# Reading an antibody interface with Isthmin-1

Target, Isthmin-1 from zebrafish (Danio rerio): LFGVDTDSCERWMNCKSEFLKKYMSKVATDLPSCPCFYPTEVAYSTADVHDANTKRNFRWKDASGPKEKLEIYKPTARYCIRSMLTLESTTLAAQHCCYDDSMKLITRGKGAGTPNLISTEFSADLHYKVDILPWIICKGDWSRYNHARPPNNGQKCAENPQDE

Starting antibody Fv: VH: EVQLQQSGPGLVKPSQTLSLTCAISGDSVSSYNAAWNWIRQSPSRGLEWLGKTYYRSKWYNDYAVSVKGRITINPDTSKNQFSLQLNSVTPEDTAVFYCARDTIFGDLKEYFDYWGQGTLVTVSS VL: DIVMTQSPDSLAVSLGERATINCKSSQSVLYSDDNKNYLAWYQQKPGQPPNLLIYWASTRESGVPDRFSGSGSGTDFTLTISSLQAEDVAVYYCQQYYSTPYTFGPGTKVEIK

Predicted structure:
């Protein structure tokens, strides 16, 4: 065991199956861009938001409750949302967007949203295994983890936080 | 089989520090599938969760507001144990103290599946 | 903090009869994403730690007799012992694990009539 100790995070990051490459490409075209401001309707129900890039409407739900564990996974975010699956979805993925105290999209750093390859609507257990566990295996190393995730700032929202 | 074995003194004087230890067998204190809790039970307050420690990207602690500022829960990976320290105790802190595991795989299972045997701690002059 | 209450404080039930224990939470413990109630029930016998009976409001832990059943949703929950046995004399607690601090009900003492 000691003589063949490899970094589990590195092994996971270097997996380059053809299925994963194709799936990531589909996710990139299937997901809406994050709204630049937190849609406050999600505090009460869900919010319907037009996505200019895909020219489709997407329904969003709040992702800020205690089961989200923001203090662990998004420590600088105050609010988050997830896109809901639609009949037009071609993947099981969900967009994930996080916002600061001023309700502005966090576009970089530890609080920035991380698109889910598997929507919690489809399976919370698979979401944990596919989206959360790799981050744990990588010991919270966002630089390595984020290389495997699709982008979420397609609307080119203002850079946030300002660099410091 | 997971087992939790408690140790520590049963009598503590007012204003001093209560200190208890929970030894773990059948699991690791650093397991990413578990969190390690202290819970106390008294006739006046019933069962009361005090706090937990657990590992994700680093060690995290979460403490009940009622004891925050007086409580420290520390893991010891070399001994596979975790401890409770409760400062500035008063007779109101007299209780049976339990350590307990919750499984937090998927952050979905935070009920207590294994408990220590309990330690009665009396705070008296 | 989510406050848990139980009723009754105690009950006496004849052997073989049904015992019913109610638990209420001050806030919903139903998580909309997975549609599960984050509520557990524990049994505690004298001199012993609590012992897990039910989680997710209605799922029996392994090894728990099927005379124990849980029901309810949101804020109102029930533990039922369909045919009380002598070994069921204990105090029963509900507990929410939706959010920290985790909180327990005050307990319901079940005795043989």
């Amino acid at each position: 065991l000691f003589g063949v100790d490899t970094d589990s995070c590195e092994r996971w990051m270097n997996c380059k199956s053809e299925f994963l490459k194709k799936y990531m490409s589909k996710v990139a075209t299937d997901l809406p861009s994050c709204p630049c401001f937190y849609p406050t309707e999600v505090a009460y129900s869900t919010a319907d938001v037009h996505d200019a890039n895909t020219k489709r409407n997407f329904r969003w739900k709040d992702a800020s409750g205690p089961k989200e564990k923001l203090e662990i996974y998004k420590p600088t975010a105050r609010y988050c949302i997830r896109s809901m699956l639609t009949l037009e979805s071609t993947t099981l993925a969900a967009q994930h967007c996080c916002y600061d105290d001023s309700m502005k999209l966090i576009t970089r750093g530890k609080g920035a949203g991380t698109p889910n390859l598997i929507s919690t609507e489809f399976s919370a257990d698979l979401h944990y295994k596919v989206d959360i566990l790799p981050w744990i295996i990588c010991k919270g190393d966002w630089s390595r983890y984020n290389h495997a995730r699709p982008p979420n700032n397609g609307q080119k929202c203002a850079e946030n936080p300002q660099d410091e | 089989e997971v087992q939790l074995q408690q140790s520590g003194p049963g009598l503590v004087k007012p204003s001093q520090t209560l200190s208890l230890t929970c030894a773990i067998s059948g699991d690791s204190v650093s397991s990413y599938n578990a969190a390690w809790n202290w819970i106390r039970q008294s006739p006046s307050r019933g069962l009361e969760w005090l706090g937990k420690t657990y590992y994700r990207s680093k060690w995290y602690n979460d403490y009940a507001v009622s004891v925050k500022g007086r409580i420290t829960i520390n893991p010891d990976t070399s001994k596979n144990q975790f401890s409770l320290q409760l400062n500035s105790v008063t007779p109101e802190d007299t209780a049976v103290f339990y350590c307990a595991r919750d499984t937090i795989f998927g952050d979905l299972k935070e009920y207590f599946d294994y408990w220590g045997q309990g330690t009665l701690v009396t705070v008296s002059s | 903090d989510i406050v848990m209450t139980q009723s009754p404080d105690s009950l006496a039930v004849s052997l073989g009869e049904r015992a019913t224990i109610n638990c209420k939470s001050s806030q919903s413990v139903l998580y909309s994403d997975d549609n599960k109630n984050y509520l557990a029930w524990y049994q505690q016998k004298p001199g012993q730690p609590p012992n897990l009976l039910i989680y997710w409001a209605s799922t029996r832990e392994s090894g728990v007799p099927d005379r124990f059943s849980g029901s309810g949703s949101g804020t109102d929950f029930t533990l039922t012992i369909s045919s009380l046995q002598a070994e069921d004399v204990a105090v029963y607690y509900c507990q929410q694990y939706y959010s920290t601090p985790y909180t327990f009900g005050p307990g319901t003492k079940v005795e043989i009539k």

The site centred on two largely helical stretches of the target. One presented P66, K67, E68, K69, I72 and Y73, and the other ran from A124 to K139, with Y128, K129, W135 and I136 along the way. The binder met them mostly with aromatic side chains, while VH E110 formed salt bridges with K67 and K69.

Binder residues carry the prefix VH or VL, and unprefixed residues belong to the target. Numbering is sequential along each chain. Each mutant was made from, and compared with, the best design so far, called the baseline. All structures and binding effects here were predicted by computation, and none was measured.

## 1. VH L108M and VL D33T

According to the structural model, VH L108M with VL D33T increased binding. In CDR-H3, the leucine had only grazed A124, whereas methionine packed against A124 and D125. In CDR-L1, threonine gave up the aspartate's salt bridges to K61 and R82 and its hydrogen bond to T120, but also removed a negative charge beside E68. Better packing, less repulsion or both may have helped. Both edits were kept.

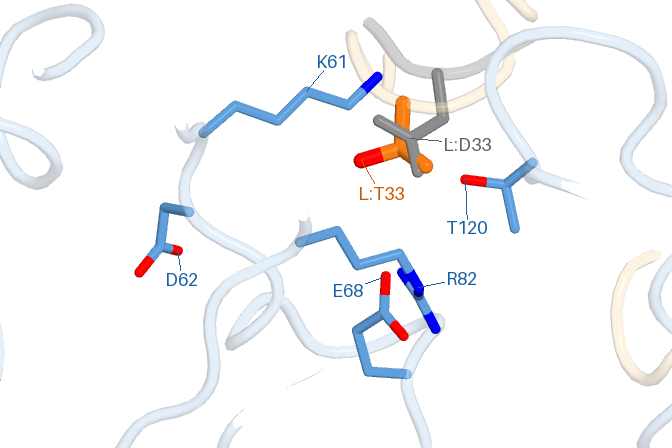
VL D33T near K61, E68 and R82, with the old side chain gray, the new one orange and target residues blue. The close-ups each come from a single predicted structure, whose polar contacts are dashed; some don't hold up in repeat predictions, and the text doesn't count them.

## 2. VH G106F and VL Y38Q

With VH G106F and VL Y38Q, predicted affinity fell. The CDR-H3 glycine had hardly reached the target, while phenylalanine lay against K69, I72, Y73 and Y128. However, VH D107 lost its hold on Y73, and VH F105 shifted from K129 toward A124 and D125. VL Q38 still packed against K67 and added a hydrogen bond to it. The new ring may have cost its neighbours more than it contributed. The baseline stood.

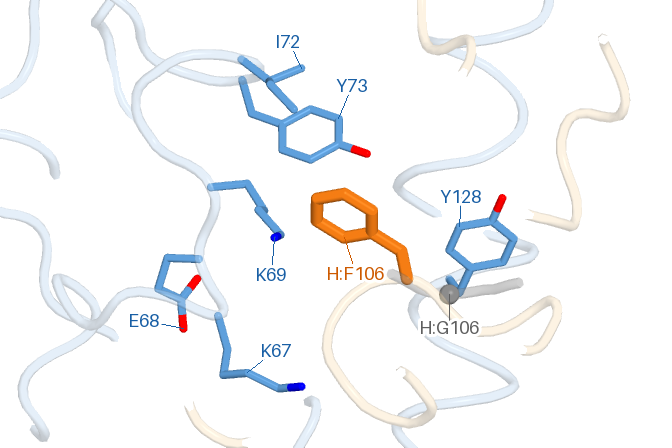
VH G106F with target K69, I72, Y73 and Y128.

## 3. VL Y31K and VL D34W

VL Y31K and VL D34W sent predicted binding far below the baseline. The binder could no longer be placed reliably, so its new contacts were unknown. VL Y31 had rested against G65, K67 and E68 and hydrogen-bonded to E68, while VL D34 had merely brushed A124. Replacing that ring with a positive charge near K67 was a plausible cause, though the bulky tryptophan could also have interfered. Both edits were dropped.

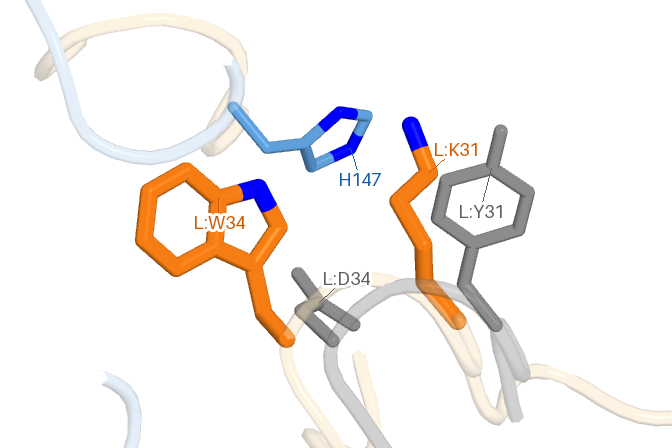
VL Y31K and VL D34W, with the previous binder overlaid on the new pose and target H147 drawn.

## 4. VH F105W and VL T33S

When VH F105W and VL T33S were introduced, modelled binding improved slightly. Tryptophan covered Y128 and K129, as phenylalanine had. Serine replaced the threonine's glancing contacts with a backbone hydrogen bond to K61 and a hydrogen bond to R82. Elsewhere, VH Y32 reached I137, VH M108 reached Y128, and VL Y31 bonded to the G65 backbone. Neither edit could be credited alone, and both entered the baseline.

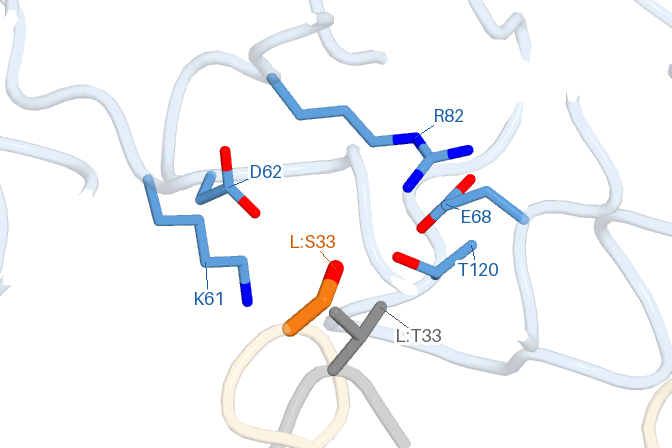
VL T33S with target K61, D62 and R82.

## 5. VL Y38Q

In the model, VL Y38Q left binding essentially unaffected. Glutamine packed against K67, as the CDR-L1 tyrosine had, and hydrogen-bonded to it, while neighbouring residues both gained and lost contacts. The edit was not kept. Its neutrality pointed to VH G106F as the likelier problem in mutant 2, although the baseline had since changed.

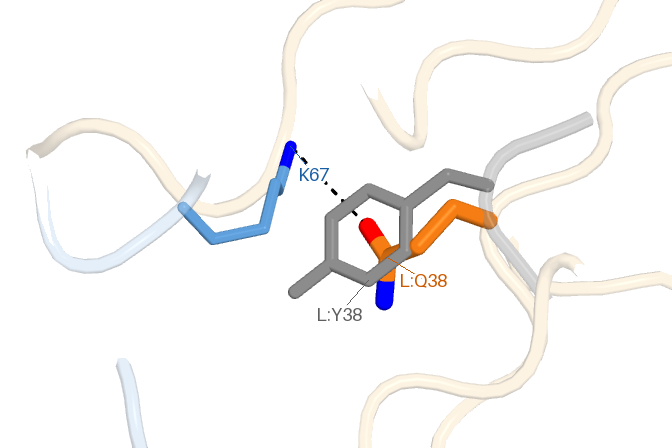
VL Y38Q with target K67.

## 6. VH D107V, VH K109S and VL Y97R

With VH D107V, VH K109S and VL Y97R, computed affinity fell steeply, and no trustworthy bound arrangement emerged. In the baseline, VH D107 had hydrogen-bonded to K67 and Y73, VH K109 had formed a salt bridge with D125, and VL Y97 had made a backbone hydrogen bond to K67. Removing polar partners while bringing arginine toward a lysine-rich patch probably spoiled the charge match. All three edits were discarded.

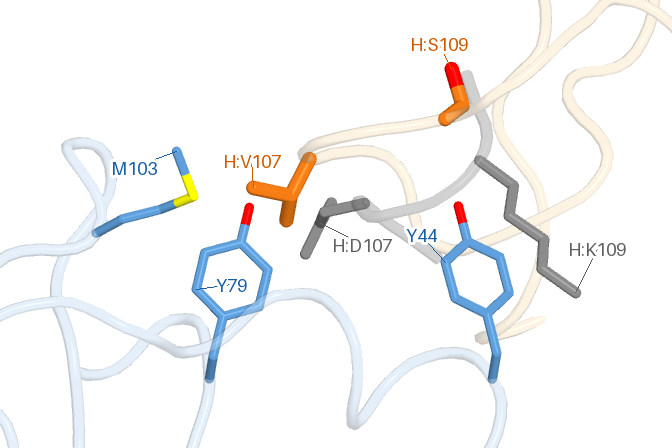
VH D107V and VH K109S, with the previous binder overlaid on the new pose and target Y44, Y79 and M103 drawn.

## 7. VH W105Y, VL N35D and VL S99T

VH W105Y, VL N35D and VL S99T left predicted binding about level with the baseline. Tyrosine retained Y128 and K129, reached D125 and hydrogen-bonded to K129. VL T99 sat against P66, as serine had, and VL position 35 made no lasting contact either way. Packing lost by VH Y32 and VH M108 may have offset the gains. The baseline was retained.

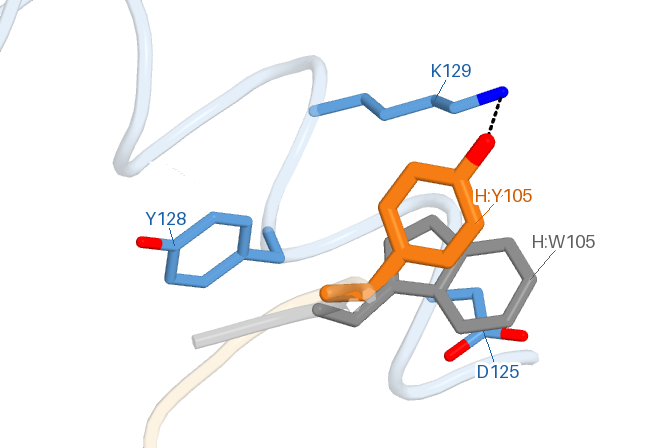
VH W105Y with target D125, Y128 and K129.

## 8. VH W105Y, VL N35D and VL S99I

When VH W105Y, VL N35D and VL S99I were introduced, predicted binding improved slightly. Tyrosine kept the packing against Y128 and K129, and VL S33 exchanged its bond to R82 for one to the D62 backbone, as it also had in mutant 7. The two mutants differed only at VL position 99 in CDR-L3. Isoleucine may have suited the nonpolar ring of P66, but the margin was small and the contact partner unchanged. All three edits were carried forward.

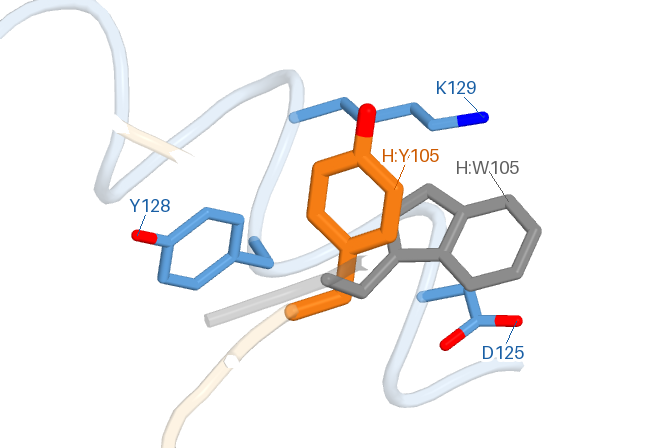
VH W105Y beside target D125, Y128 and K129.

## 9. VH S57N and VL I99T

According to the model, VH S57N with VL I99T increased binding slightly. In CDR-H2, serine had packed only against W135, whereas the longer asparagine also reached K139 and G140. VL T99 stayed on P66. Since threonine had shown no advantage over isoleucine earlier, asparagine was the likelier contributor. Both edits joined the baseline.

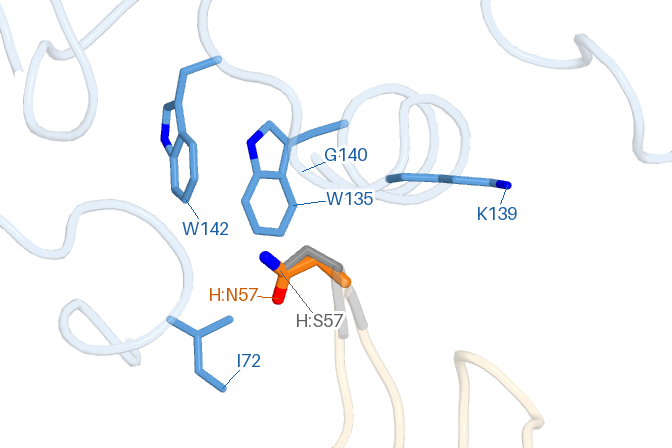
VH S57N with target W135, K139 and G140.

## 10. VH N57S, VH D107M and VH M108W

With VH N57S, VH D107M and VH M108W, predicted affinity dropped sharply. Serine let go of K139 and G140. VH M107 packed against Y73 and I132 but lacked the aspartate's hydrogen bond to Y73. VH W108 spread beyond A124 to K67, R82, T120 and H127. This wider contact may have failed to repay the losses, or may itself have strained the loop. None of the edits was kept.

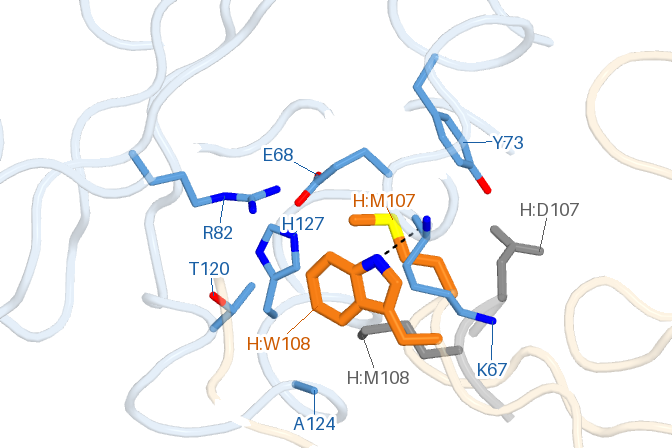
VH D107M and VH M108W with target K67, Y73, R82, A124 and H127.

## 11. VH Y32I, VH Y105Q and VH D107M

VH Y32I, VH Y105Q and VH D107M brought modelled binding down from the baseline. In CDR-H1, isoleucine preserved the tyrosine's contacts with Y128, L133 and I136. VH Q105 only skimmed the helix where the ring had packed against D125 and K129, and VH M107 again lacked the hydrogen bond to Y73. The CDR-H3 edits were thus the likelier causes. The baseline stayed unchanged.

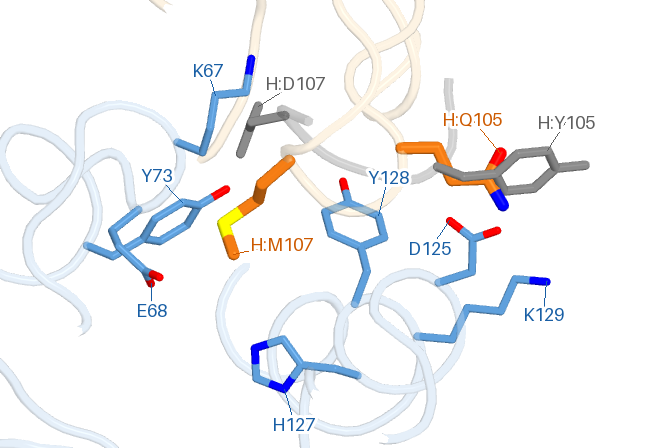
VH D107M and VH Y105Q with target Y73, D125, Y128 and K129.

## 12. VH N57S and VH M108R

When VH N57S and VH M108R were introduced, predicted binding weakened greatly, and the binder's placement became uncertain. The asparagine had contacted W135, K139 and G140, and the methionine A124. Arginine may have been unwelcome near the target's lysines, but no reliable contacts were available to separate that from the loss of asparagine. Both edits were rejected.

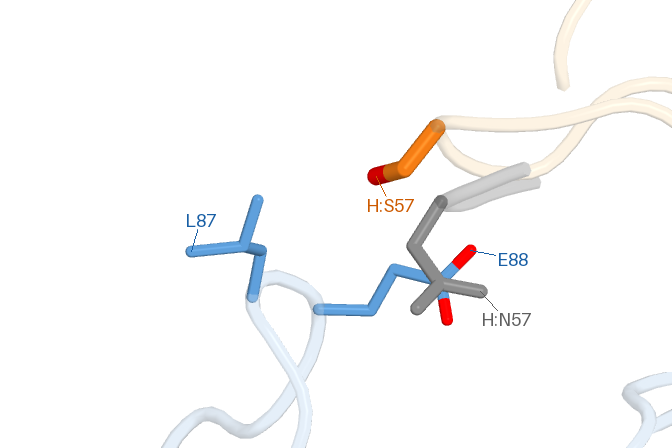
VH N57S, with the previous binder overlaid on the new pose and target L87 and E88 drawn.

## 13. VH K52Q, VL S32Q and VL Y97Q

In the model, VH K52Q, VL S32Q and VL Y97Q left binding about the same. VH Q52 removed a positive charge near K69, and VL Q32 gained a backbone hydrogen bond to K61. VL Q97 kept the backbone bond to K67, which evidently needed no ring. Meanwhile, VH K109 lost its salt bridge to D125 and CDR-H3 shed some packing, perhaps cancelling the gains. The edits were not adopted.

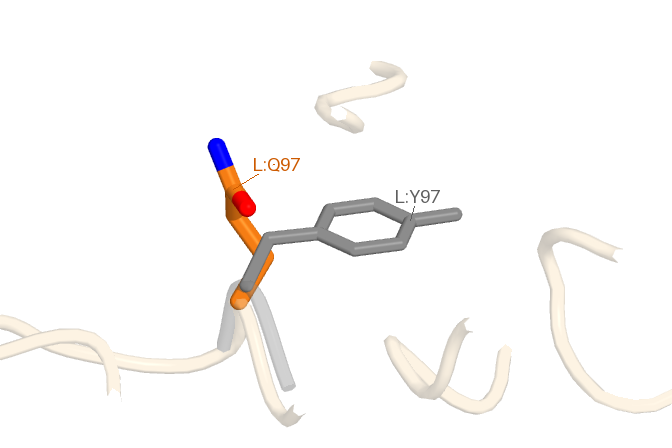
VL Y97Q, with no target residue near enough to be drawn.

## 14. VH T103E, VH M108W and VL D34N

With VH T103E, VH M108W and VL D34N, predicted affinity rose. Where methionine had touched A124, tryptophan lay against K69, I72 and Y73 and made a backbone hydrogen bond to K67. VH R56 took over hydrogen bonding to Y73 from VH D107, and VH N33 bonded to Y128. The other two edited positions made no steady contact before or after, though their charge changes could have acted indirectly. The same tryptophan had occupied a different patch in mutant 10, suggesting that its value depended on its neighbours. All three edits were kept.

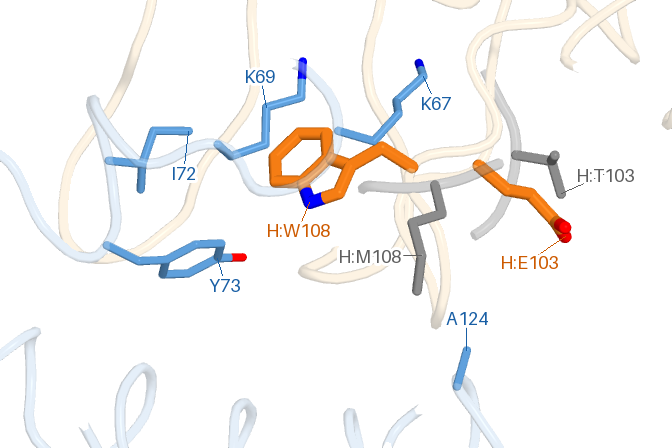
VH M108W and VH T103E with target K67, K69, I72, Y73 and A124.

## What the target wanted from a binder

Mutant 14 was the best design overall, with predicted binding far above the start and a confidently modelled interface. It carried VH S57N, VH T103E, VH F105Y, VH L108W, VL D33S, VL D34N, VL N35D and VL S99T.

Final sequence: VH: EVQLQQSGPGLVKPSQTLSLTCAISGDSVSSYNAAWNWIRQSPSRGLEWLGKTYYRNKWYNDYAVSVKGRITINPDTSKNQFSLQLNSVTPEDTAVFYCARDEIYGDWKEYFDYWGQGTLVTVSS VL: DIVMTQSPDSLAVSLGERATINCKSSQSVLYSSNDKNYLAWYQQKPGQPPNLLIYWASTRESGVPDRFSGSGSGTDFTLTISSLQAEDVAVYYCQQYYTTPYTFGPGTKVEIK

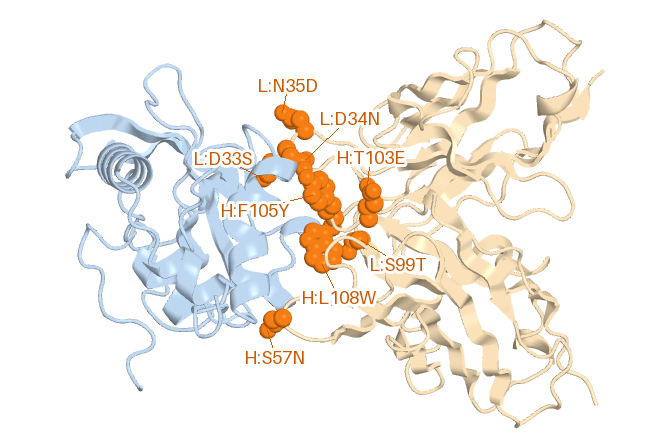
The whole final complex, with the target pale blue, the binder pale orange and side chains that differ from the start as orange spheres.

Along P66 to Y73, the predictions favored an acid at VH position 110 to pair with K67 and K69, flanked by aromatic packing from VL Y31, VL Y98, VH Y54, VH Y60 and, in a suitable loop context, VH W108. Y73 had a hydrogen-bond partner in the leading designs, first VH D107 and finally VH R56.

Along the second stretch, they favored an aromatic ring at VH position 105 against Y128 and K129, hydrophobic packing from VH position 32 against L133 and I136, and asparagine at VH position 57. Near K61, a small, uncharged polar residue suited VL position 33, while VL positions 38 and 99 tolerated the substitutions tried.

The predictions disfavored mutants that brought new positive charges toward the lysine-rich site, put bulk at VH position 106, or made VH position 107 hydrophobic. Because those edits always came with others, each warning remained an inference.